The target is a CS domain-containing protein from Diacronema lutheri.

Target sequence: MSATVHWAQRAGTVYLTWEYVAAKDVTVTLSDAALSFSATVGDKQLAMADMALGGAIVPAESKWFANDRCVQAILKKAKVEWWDKLCADRAFKPFVKPDWSRWVEEDDAEYAGRINGIDFDGAGGDWDDEADSDDDDVPLDDLDVSVPKEPQ

Starting binder sequence: STSTADALEAFLEELREEVEEINRSPDSITIRLAADDVDPDELDDRIMEFLIDVLPADMNVIVRAYEEDDRNVLRVTFRRTSSS

In silico complex, binder last:
């Protein structure tokens, strides 16, 4: 049975959530550009096998957590860039949903980073990778306060 | 070189009003909650928020709640990035 994932992103990070209660035998496997998920919920086996990602990641810097309410993963992007889709393979389209609670549009993250540039060193707030470089109005955005991970 | 389990244990020591007993094994920490008035889901959330800040990149965590001897218990299991 195919699993459904909710996703959101930032320039350097992808957030994934599988909202399954009391999932057992959870396995999340990462490669440079693909993800597999499996779990048992009740008597059902849920899986996403070799889901190709919208860009490359760094598995050794990516992590996942599971509890009785969900499984979450935080993927480190190999390049600081916004992805068009989590997965371009149409076979996965019905099983990939936005995580509206974490969702930020690329343009809004750029503007919010300039306004909320008080989240230092990625240690503040909910999302450490909100740092976007704004290139159109103030020298202060070249401060690196938000980590200029996205030179373009 | 503080391990993630050491860091979690130190964090839990600050929660003595909520945590009755902590037992450590090689890959897990088991937390017996004080009395019925401690919400295991709330403590689970606080543990996860703490661990996000201190987990090494290659470590993953599973938190399970269950009941033992009429008390809520949380088991926090650590796994290295797995695979084979």
């Amino acid at each position: 049975m195919s699993a459904t994932v909710h996703w959101a992103q930032r320039a350097g990070t992808v957030y994934l959530t599988w909202e399954y209660v009391a999932a057992k035998d959870v396995t999340v496997t990462l490669s440079d550009a693909a993800l597999s998920f499996s779990a048992t919920v009740g008597d059902k086996q849920l899986a996403m096998a070799d889901m190709a990602l919208g860009g490359a990641i760094v598995p050794a810097e990516s992590k996942w957590f599971a509890n009785d309410r969900c499984v979450q993963a935080i993927l480190k992007k190999a390049k600081v860039e916004w992805w068009d889709k989590l997965c371009a393979d149409r076979a996965f389209k019905p099983f990939v949903k936005p995580d509206w609670s974490r969702w930020v549009e690329e343009d809004d993250a750029e503007y919010a980073g300039r306004i909320n540039g008080i989240d230092f060193d990625g240690a503040g707030g909910d999302w450490d990778d909100e740092a976007d470089s704004d290139d159109d109005d103030v020298p202060l955005d070249d401060l690196d306060v938000s980590v200029p991970k996205e030179p373009q | 070189s503080t391990s993630t389990a050491d860091a979690l244990e130190a964090f839990l020591e600050e929660l003595r009003e909520e945590v009755e007993e902590i037992n450590r094994s090689p890959d897990s920490i088991t937390i017996r909650l004080a009395a019925d008035d401690v919400d295991p889901d709330e403590l689970d959330d606080r543990i996860m928020e703490f661990l996000i800040d201190v987990l090494p990149a290659d470590m993953n965590v599973i938190v399970r709640a269950y009941e033992e001897d009429d008390r809520n218990v949380l088991r926090v299991t650590f796994r290295r990035t797995s695979s084979s």

All structures and binding effects described here are computed predictions, not laboratory measurements.

## Mutant 1

Will changing binder aspartate 41 to leucine and leucine 55 to valine let it engage the target more strongly in the model?

No, less strongly, by prediction. Leu41 gains packing against target Arg69, but binder Asp44 loses its salt bridge to that arginine. In a binder loop, Leu55 rests against target Lys63 and Phe65, whereas the shorter valine keeps the backbone hydrogen bond to Lys63 but packs only on Phe65. Either loss could matter, and the starting design remains the parent sequence.

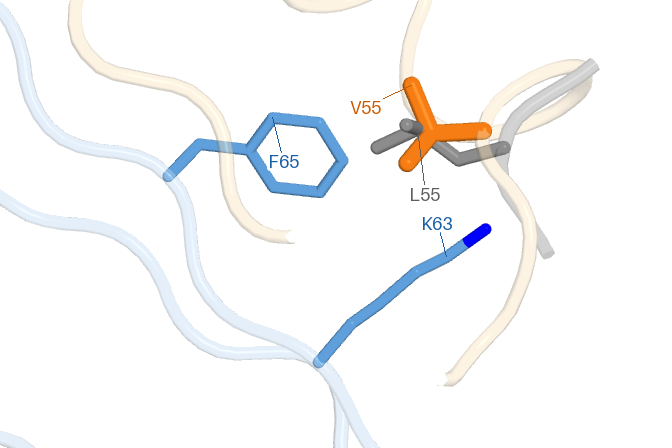
Leucine 55 to valine near target Lys63 and Phe65, with the old side chain gray, the new one orange and target residues blue. The close-ups each come from a single predicted structure, whose polar contacts are dashed; the text counts only contacts that most of the models share.

## Mutant 2

Do aspartate 58 to serine and asparagine 60 to lysine leave the target bound more firmly than the parent sequence does, as modelled?

No, far less firmly, and no reliable complex is predicted. In the parent, binder Asp58 only grazes target Ala60, while Asn60, on the binder's second strand, lies against target Trp64 and hydrogen-bonds to its backbone. A long, charged lysine may fit poorly there, though the serine could contribute too. Neither is kept.

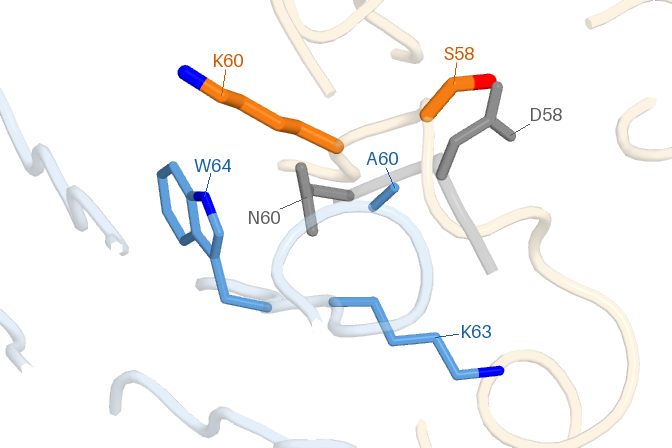
Asparagine 60 to lysine and aspartate 58 to serine, with target Ala60, Lys63 and Trp64.

## Mutant 3

Do methionine 48 to asparagine and threonine 81 to glutamate improve predicted binding?

No, binding is expected to be much worse, with no dependable placement of the binder. Met48, on the binder's second helix, packs against target Phe65, whereas binder Thr81 hardly reaches target Ser62. Putting a short, polar side chain against an aromatic ring is the likelier problem. The parent sequence stays.

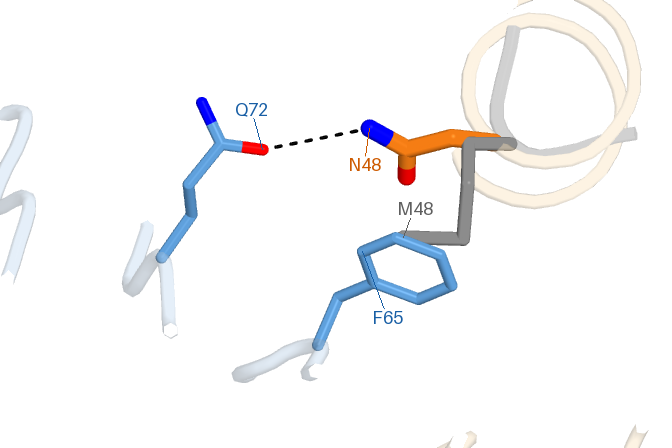
Methionine 48 to asparagine, with target Phe65 and Gln72.

## Mutant 4

What happens to predicted binding with aspartate 58 to glycine and serine 84 to glutamine?

It likely goes up. Where Asp58 barely meets the target, Gly58 forms backbone-to-backbone hydrogen bonds with target Ala60 and Ser62. Glycine can adopt backbone angles that other residues resist, which may let this loop settle closer. Binder position 84 makes no lasting contact before or after. Both mutations enter the parent sequence.

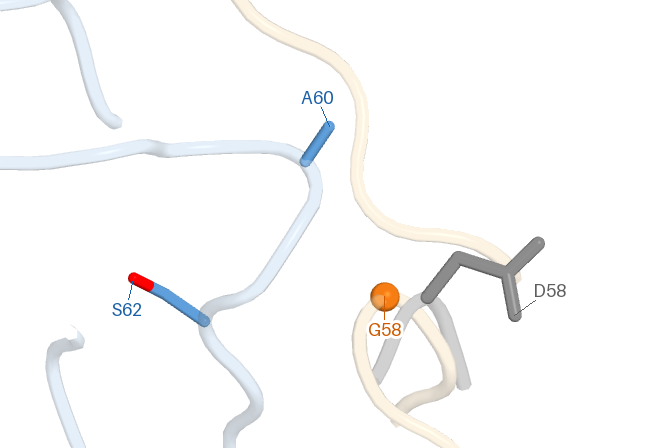
Aspartate 58 to glycine, with target Ala60 and Ser62.

## Mutant 5

Will leucine 51 to glutamate and glycine 58 to aspartate give stronger predicted engagement?

No, far weaker, and the model finds no convincing arrangement. Restoring Asp58 puts the glycine's backbone bonds at risk, yet the starting design docks with that aspartate. Suspicion therefore also falls on Glu51, which puts a charge in the binder's second helix at the edge of target Phe65. Both are discarded.

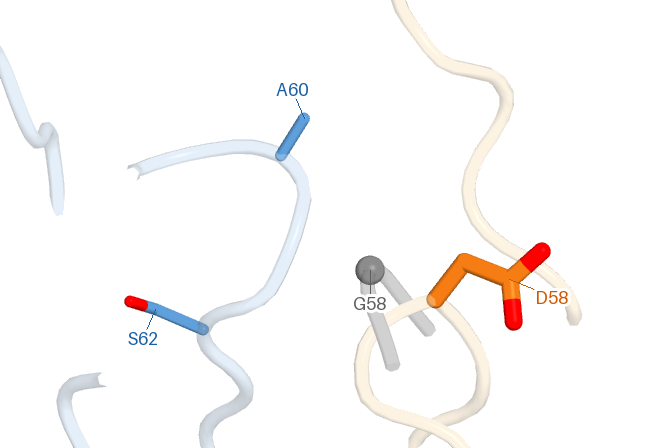
Glycine 58 to aspartate, overlaid on the earlier design's pose, with target Ala60 and Ser62.

## Mutant 6

Is the target predicted to be held more firmly after glutamate 21 to arginine, isoleucine 22 to alanine and isoleucine 52 to glutamate?

Yes, the predicted hold is much firmer. Like Ile52, binder Glu52 packs on target Phe65 and makes a backbone hydrogen bond with Lys63, but it also reaches target Ile74 and forms a salt bridge with Arg102. Its carbon stem can cover nonpolar surface while its tip meets the charge. Binder Met48 also gains contact with target Ala66 and Gln72.

Positions 21 and 22, on the binder's first helix, have no steady contact with the target but could act indirectly. All three mutations carry forward.

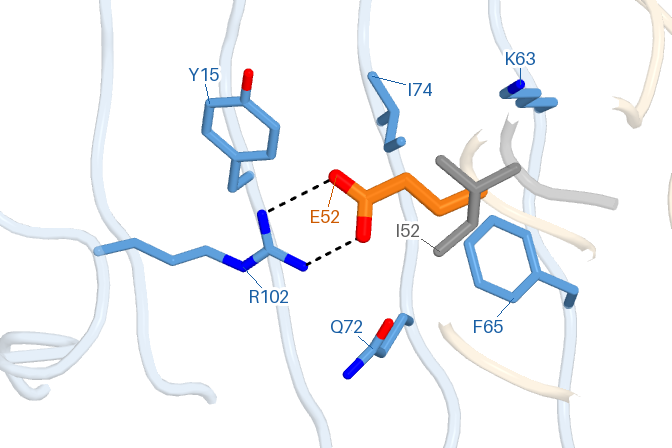
Isoleucine 52 to glutamate, with target Tyr15, Lys63, Phe65, Gln72, Ile74 and Arg102.

## Mutant 7

Do proline 56 to tyrosine and valine 61 to isoleucine make the modelled binder bind better?

No, it is predicted to bind much worse. Tyr56 loses the proline's slight contact with target Lys63. Ile61 keeps the strand's backbone bonds to target Trp64 and Ala66 and now touches Phe65, but binder Glu52 and Leu55 both leave that ring, and the Arg102 salt bridge breaks. Extra bulk on the strand may push these neighbors away. The parent sequence is unchanged.

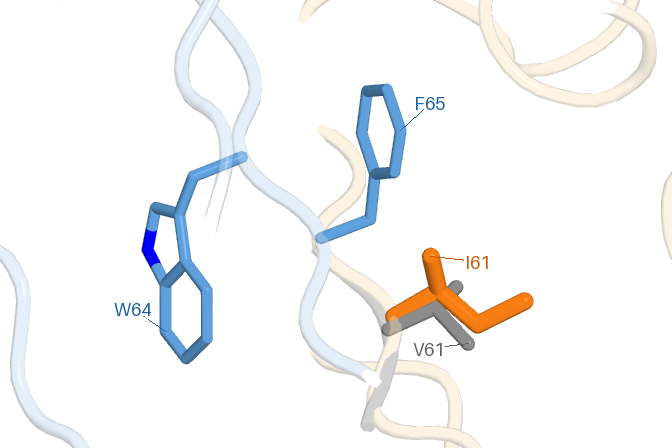
Valine 61 to isoleucine, with target Trp64 and Phe65.

## Mutant 8

What happens to modelled binding with methionine 48 to tryptophan and proline 56 to glutamate?

It likely drops sharply. Flexible Met48 fits against target Phe65, Ala66, Asn67 and Gln72, while the rigid tryptophan retains only Phe65. Binder Glu52 and Leu55 again lose that ring, and binder Arg64 loses its salt bridge to target Asp68. Tryptophan may be too bulky, though losing proline could also reshape the loop, where Glu56 finds no stable partner. Neither is adopted.

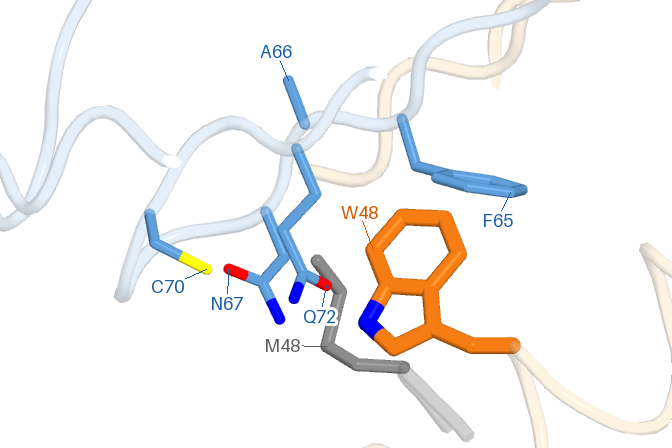
Methionine 48 to tryptophan, with target Phe65, Ala66, Asn67, Cys70 and Gln72.

## Mutant 9

Will methionine 48 to tyrosine, glutamate 52 to alanine and leucine 55 to glutamate let the binder engage more strongly in the prediction?

No, predicted engagement is far weaker, with no trustworthy pose. All three original side chains pack on target Phe65. The mutant stiffens one, shortens another beyond reach of target Arg102 and charges the third, plausibly dismantling the patch. Their separate effects are unknown, and the parent sequence stands.

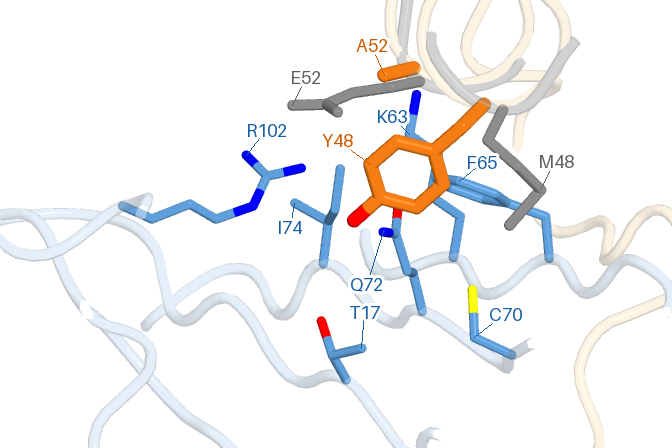
Methionine 48 to tyrosine and glutamate 52 to alanine, overlaid on the earlier design's pose, with target residues including Phe65, Gln72, Ile74 and Arg102.

## Mutant 10

Do proline 56 to alanine, valine 63 to isoleucine and arginine 64 to tyrosine leave the target more firmly bound in the model?

No, less firmly, as computed. Binder Arg64 pairs with target Asp68 and hydrogen-bonds to the backbones of Ala23 and Asn67. Neutral tyrosine trades all this for one bond to the backbone of target Asp25. Ile63 keeps its backbone pairing with target Ala66 and packs on Asn67, while binder Asp44 loses its bond to Asn67. Ala56 still just brushes target Lys63. The arginine's loss seems the clearest cost, and nothing is kept.

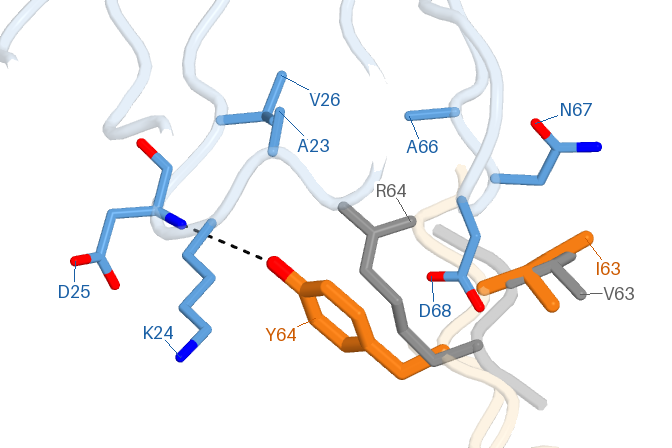
Arginine 64 to tyrosine and valine 63 to isoleucine, with target residues including Ala23, Asp25, Ala66, Asn67 and Asp68.

## Mutant 11

Do methionine 59 to isoleucine and valine 63 to tyrosine raise predicted binding?

No, the model has it falling a long way. Tyr63 packs on and hydrogen-bonds to target Asn67, but binder Asp44 loses its own bond to that residue and Met48 withdraws from target Ala66 and Asn67. Ile59 also loses methionine's light contact with target Ser62 through Trp64. Despite new contacts elsewhere, the large ring may crowd out more useful ones. The parent sequence remains.

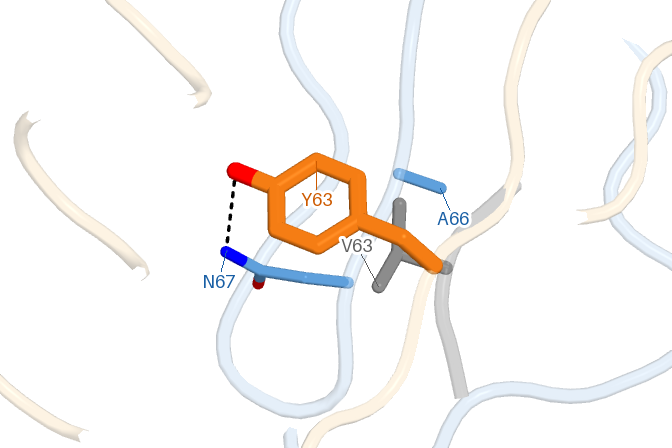
Valine 63 to tyrosine, with target Ala66 and Asn67.

## Mutant 12

What happens to computed binding with glutamate 52 to leucine and leucine 55 to alanine?

It likely goes down steeply. Leu52 still packs on target Ile74 but gives up Phe65, the backbone bond to Lys63 and the Arg102 salt bridge. Ala55 keeps only its backbone bond to target Lys63. Binder Val61 now touches Phe65, apparently too little to replace two side chains there. Both mutations are dropped.

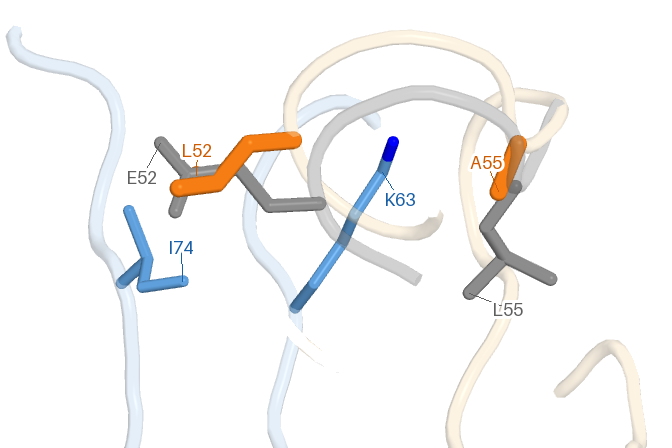
Glutamate 52 to leucine and leucine 55 to alanine, with the old binder overlaid on the new pose beside target Lys63 and Ile74.

## Mutant 13

Will alanine 57 to glycine and valine 61 to alanine strengthen modelled engagement?

Yes, stronger engagement is predicted. Gly57 exchanges packing on target Glu61 for light contact along Ala60 through Lys63, and Ala61 preserves the backbone bonds to target Trp64 and Ala66. Binder Met59 gains backbone pairing with Trp64 and Val63 packs on target Asn67, although binder Asn60 loses its hydrogen bonds to Trp64. Smaller side chains may let the two strands lie closer. This becomes the parent sequence.

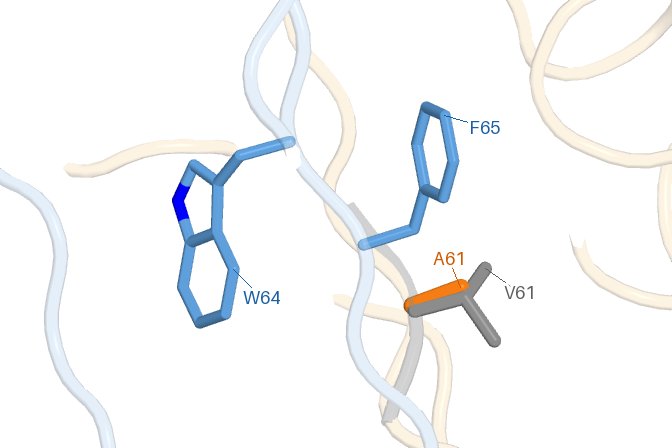
Valine 61 to alanine, with target Trp64 and Phe65.

## Mutant 14

Do glutamate 52 to arginine, glycine 57 to arginine and valine 63 to threonine tighten the predicted hold on the target?

No, it is predicted to be about as firm. Arg52 keeps Phe65 packing and the Lys63 backbone bond but places a positive charge near target Arg102. Arg57 packs on target Glu61, and Thr63 adds a hydrogen bond to the backbone of target Ala66, while binder Gly58 and Met59 lose some backbone pairing. Gains may offset losses, but the Arg102 salt bridge appears dispensable in this combination. The parent sequence is retained.

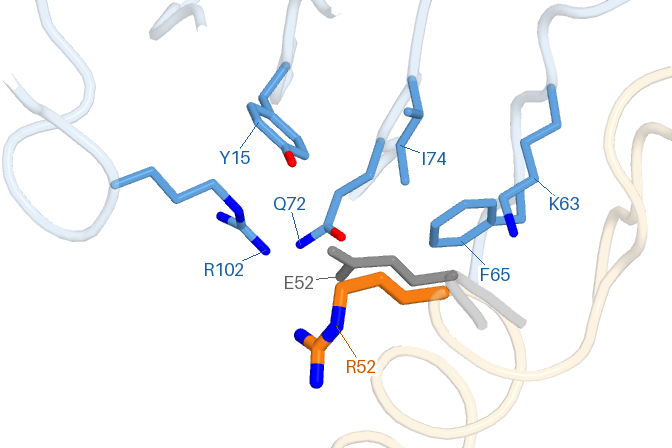
Glutamate 52 to arginine, with target Tyr15, Lys63, Phe65, Gln72, Ile74 and Arg102.

## Mutant 15

Do valine 54 to glutamate and asparagine 60 to serine make the binder bind better in the model?

No, predicted binding stays about the same. Binder position 54 only skims target Lys63 with either residue, and Ser60 rests on target Trp64 as asparagine does. Another small, polar side chain seems sufficient there. Neither mutation is carried forward.

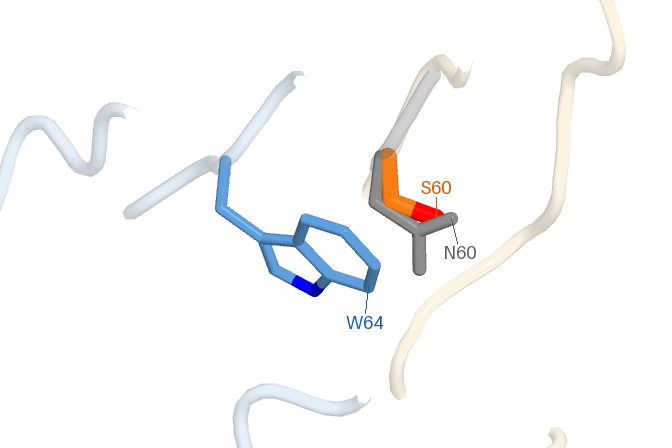
Asparagine 60 to serine, with target Trp64.

## Mutant 16

What happens to predicted binding with leucine 51 to arginine, isoleucine 62 to serine and valine 63 to phenylalanine?

It likely falls greatly, and no credible complex emerges. In the parent, binder Leu51 packs on target Phe65, Ile62 on Trp64 and Val63 on Asn67. Charging the first, shrinking the second or enlarging the third could each be harmful, and this mutant cannot separate them. All are set aside.

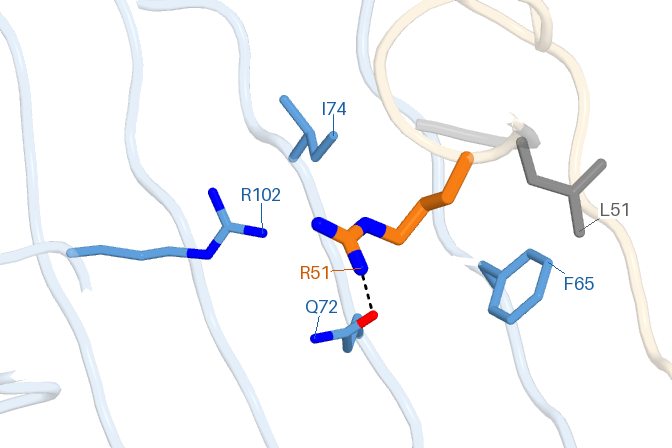
Leucine 51 to arginine, with target Phe65, Gln72, Ile74 and Arg102.

## Mutant 17

Will alanine 65 to threonine and threonine 81 to asparagine let the modelled binder engage more strongly?

No, about as strongly, by prediction. Binder Thr65 keeps the backbone bond to target Asp68 and adds another hydrogen bond to it. Asn81 swaps a glancing contact with target Trp64 for a bond to the backbone of Ser62. Such peripheral bonds may do little more than replace bonds to water. The parent sequence stays.

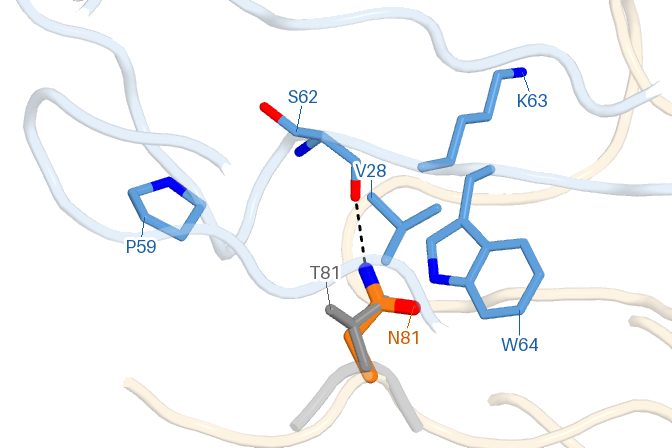
Threonine 81 to asparagine, with target Val28, Pro59, Ser62, Lys63 and Trp64.

## Mutant 18

Do leucine 55 to alanine, valine 63 to arginine and arginine 64 to phenylalanine leave the target more firmly bound, as computed?

No, far less firmly, with no well-defined complex predicted. Alanine lacks leucine's reach to target Phe65, arginine brings bulk and charge beside target Asn67, and phenylalanine cannot form the salt bridge to target Asp68. Each position also changes in earlier unfavorable mutants, so the damage may be shared. None is kept.

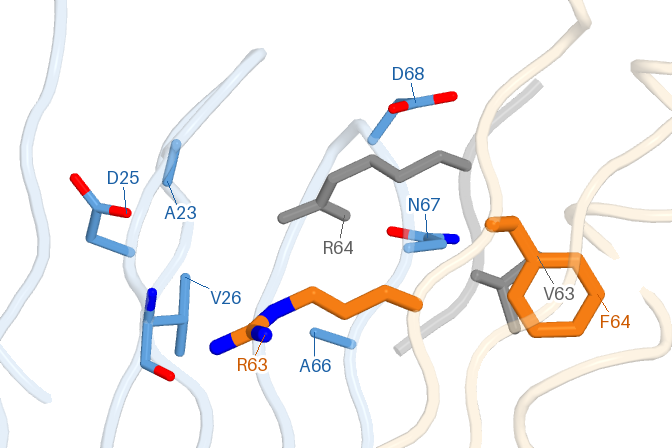
Arginine 64 to phenylalanine and valine 63 to arginine, overlaid on the earlier design's pose, with target residues including Ala23, Ala66, Asn67 and Asp68.

## What the target favors

The best design is mutant 13, which also carries the mutations of mutants 4 and 6 and is predicted to bind far better than the start.

Final binder sequence: STSTADALEAFLEELREEVERANRSPDSITIRLAADDVDPDELDDRIMEFLEDVLPGGMNAIVRAYEEDDRNVLRVTFRRTSSQ

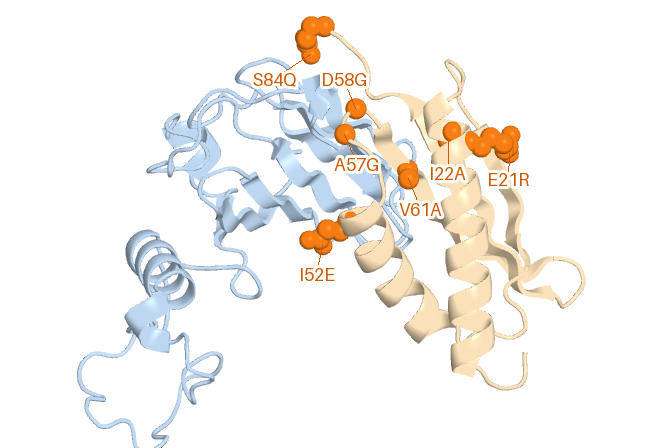
The final complex, with the target pale blue, the binder pale orange and side chains that differ from the start as orange spheres.

Because the mutations come in groups, preferences at single positions are inferences. The predictions favor a binder strand that pairs its backbone with target Trp64 and Ala66, entered through a flexible loop with Gly57 and Gly58. That strand does best with a small residue at 61, valine or threonine at 63 and a small polar residue at 60, with Ile62 covering target Trp64.

Around target Phe65, the predictions favor flexible Met48, nonpolar Leu51 and Leu55, and a long side chain at 52, where glutamate also pairs with target Arg102. At the other end, they favor binder Arg64 opposite target Asp68, and binder Asp44 beside target Asn67 and Arg69.

They argue against aromatic rings at binder positions 48, 63 and 64, extra bulk at 61, charge at 51, shortening Leu55 and replacing Pro56. Above all, they disfavor gaining one contact at the cost of the packing around target Phe65.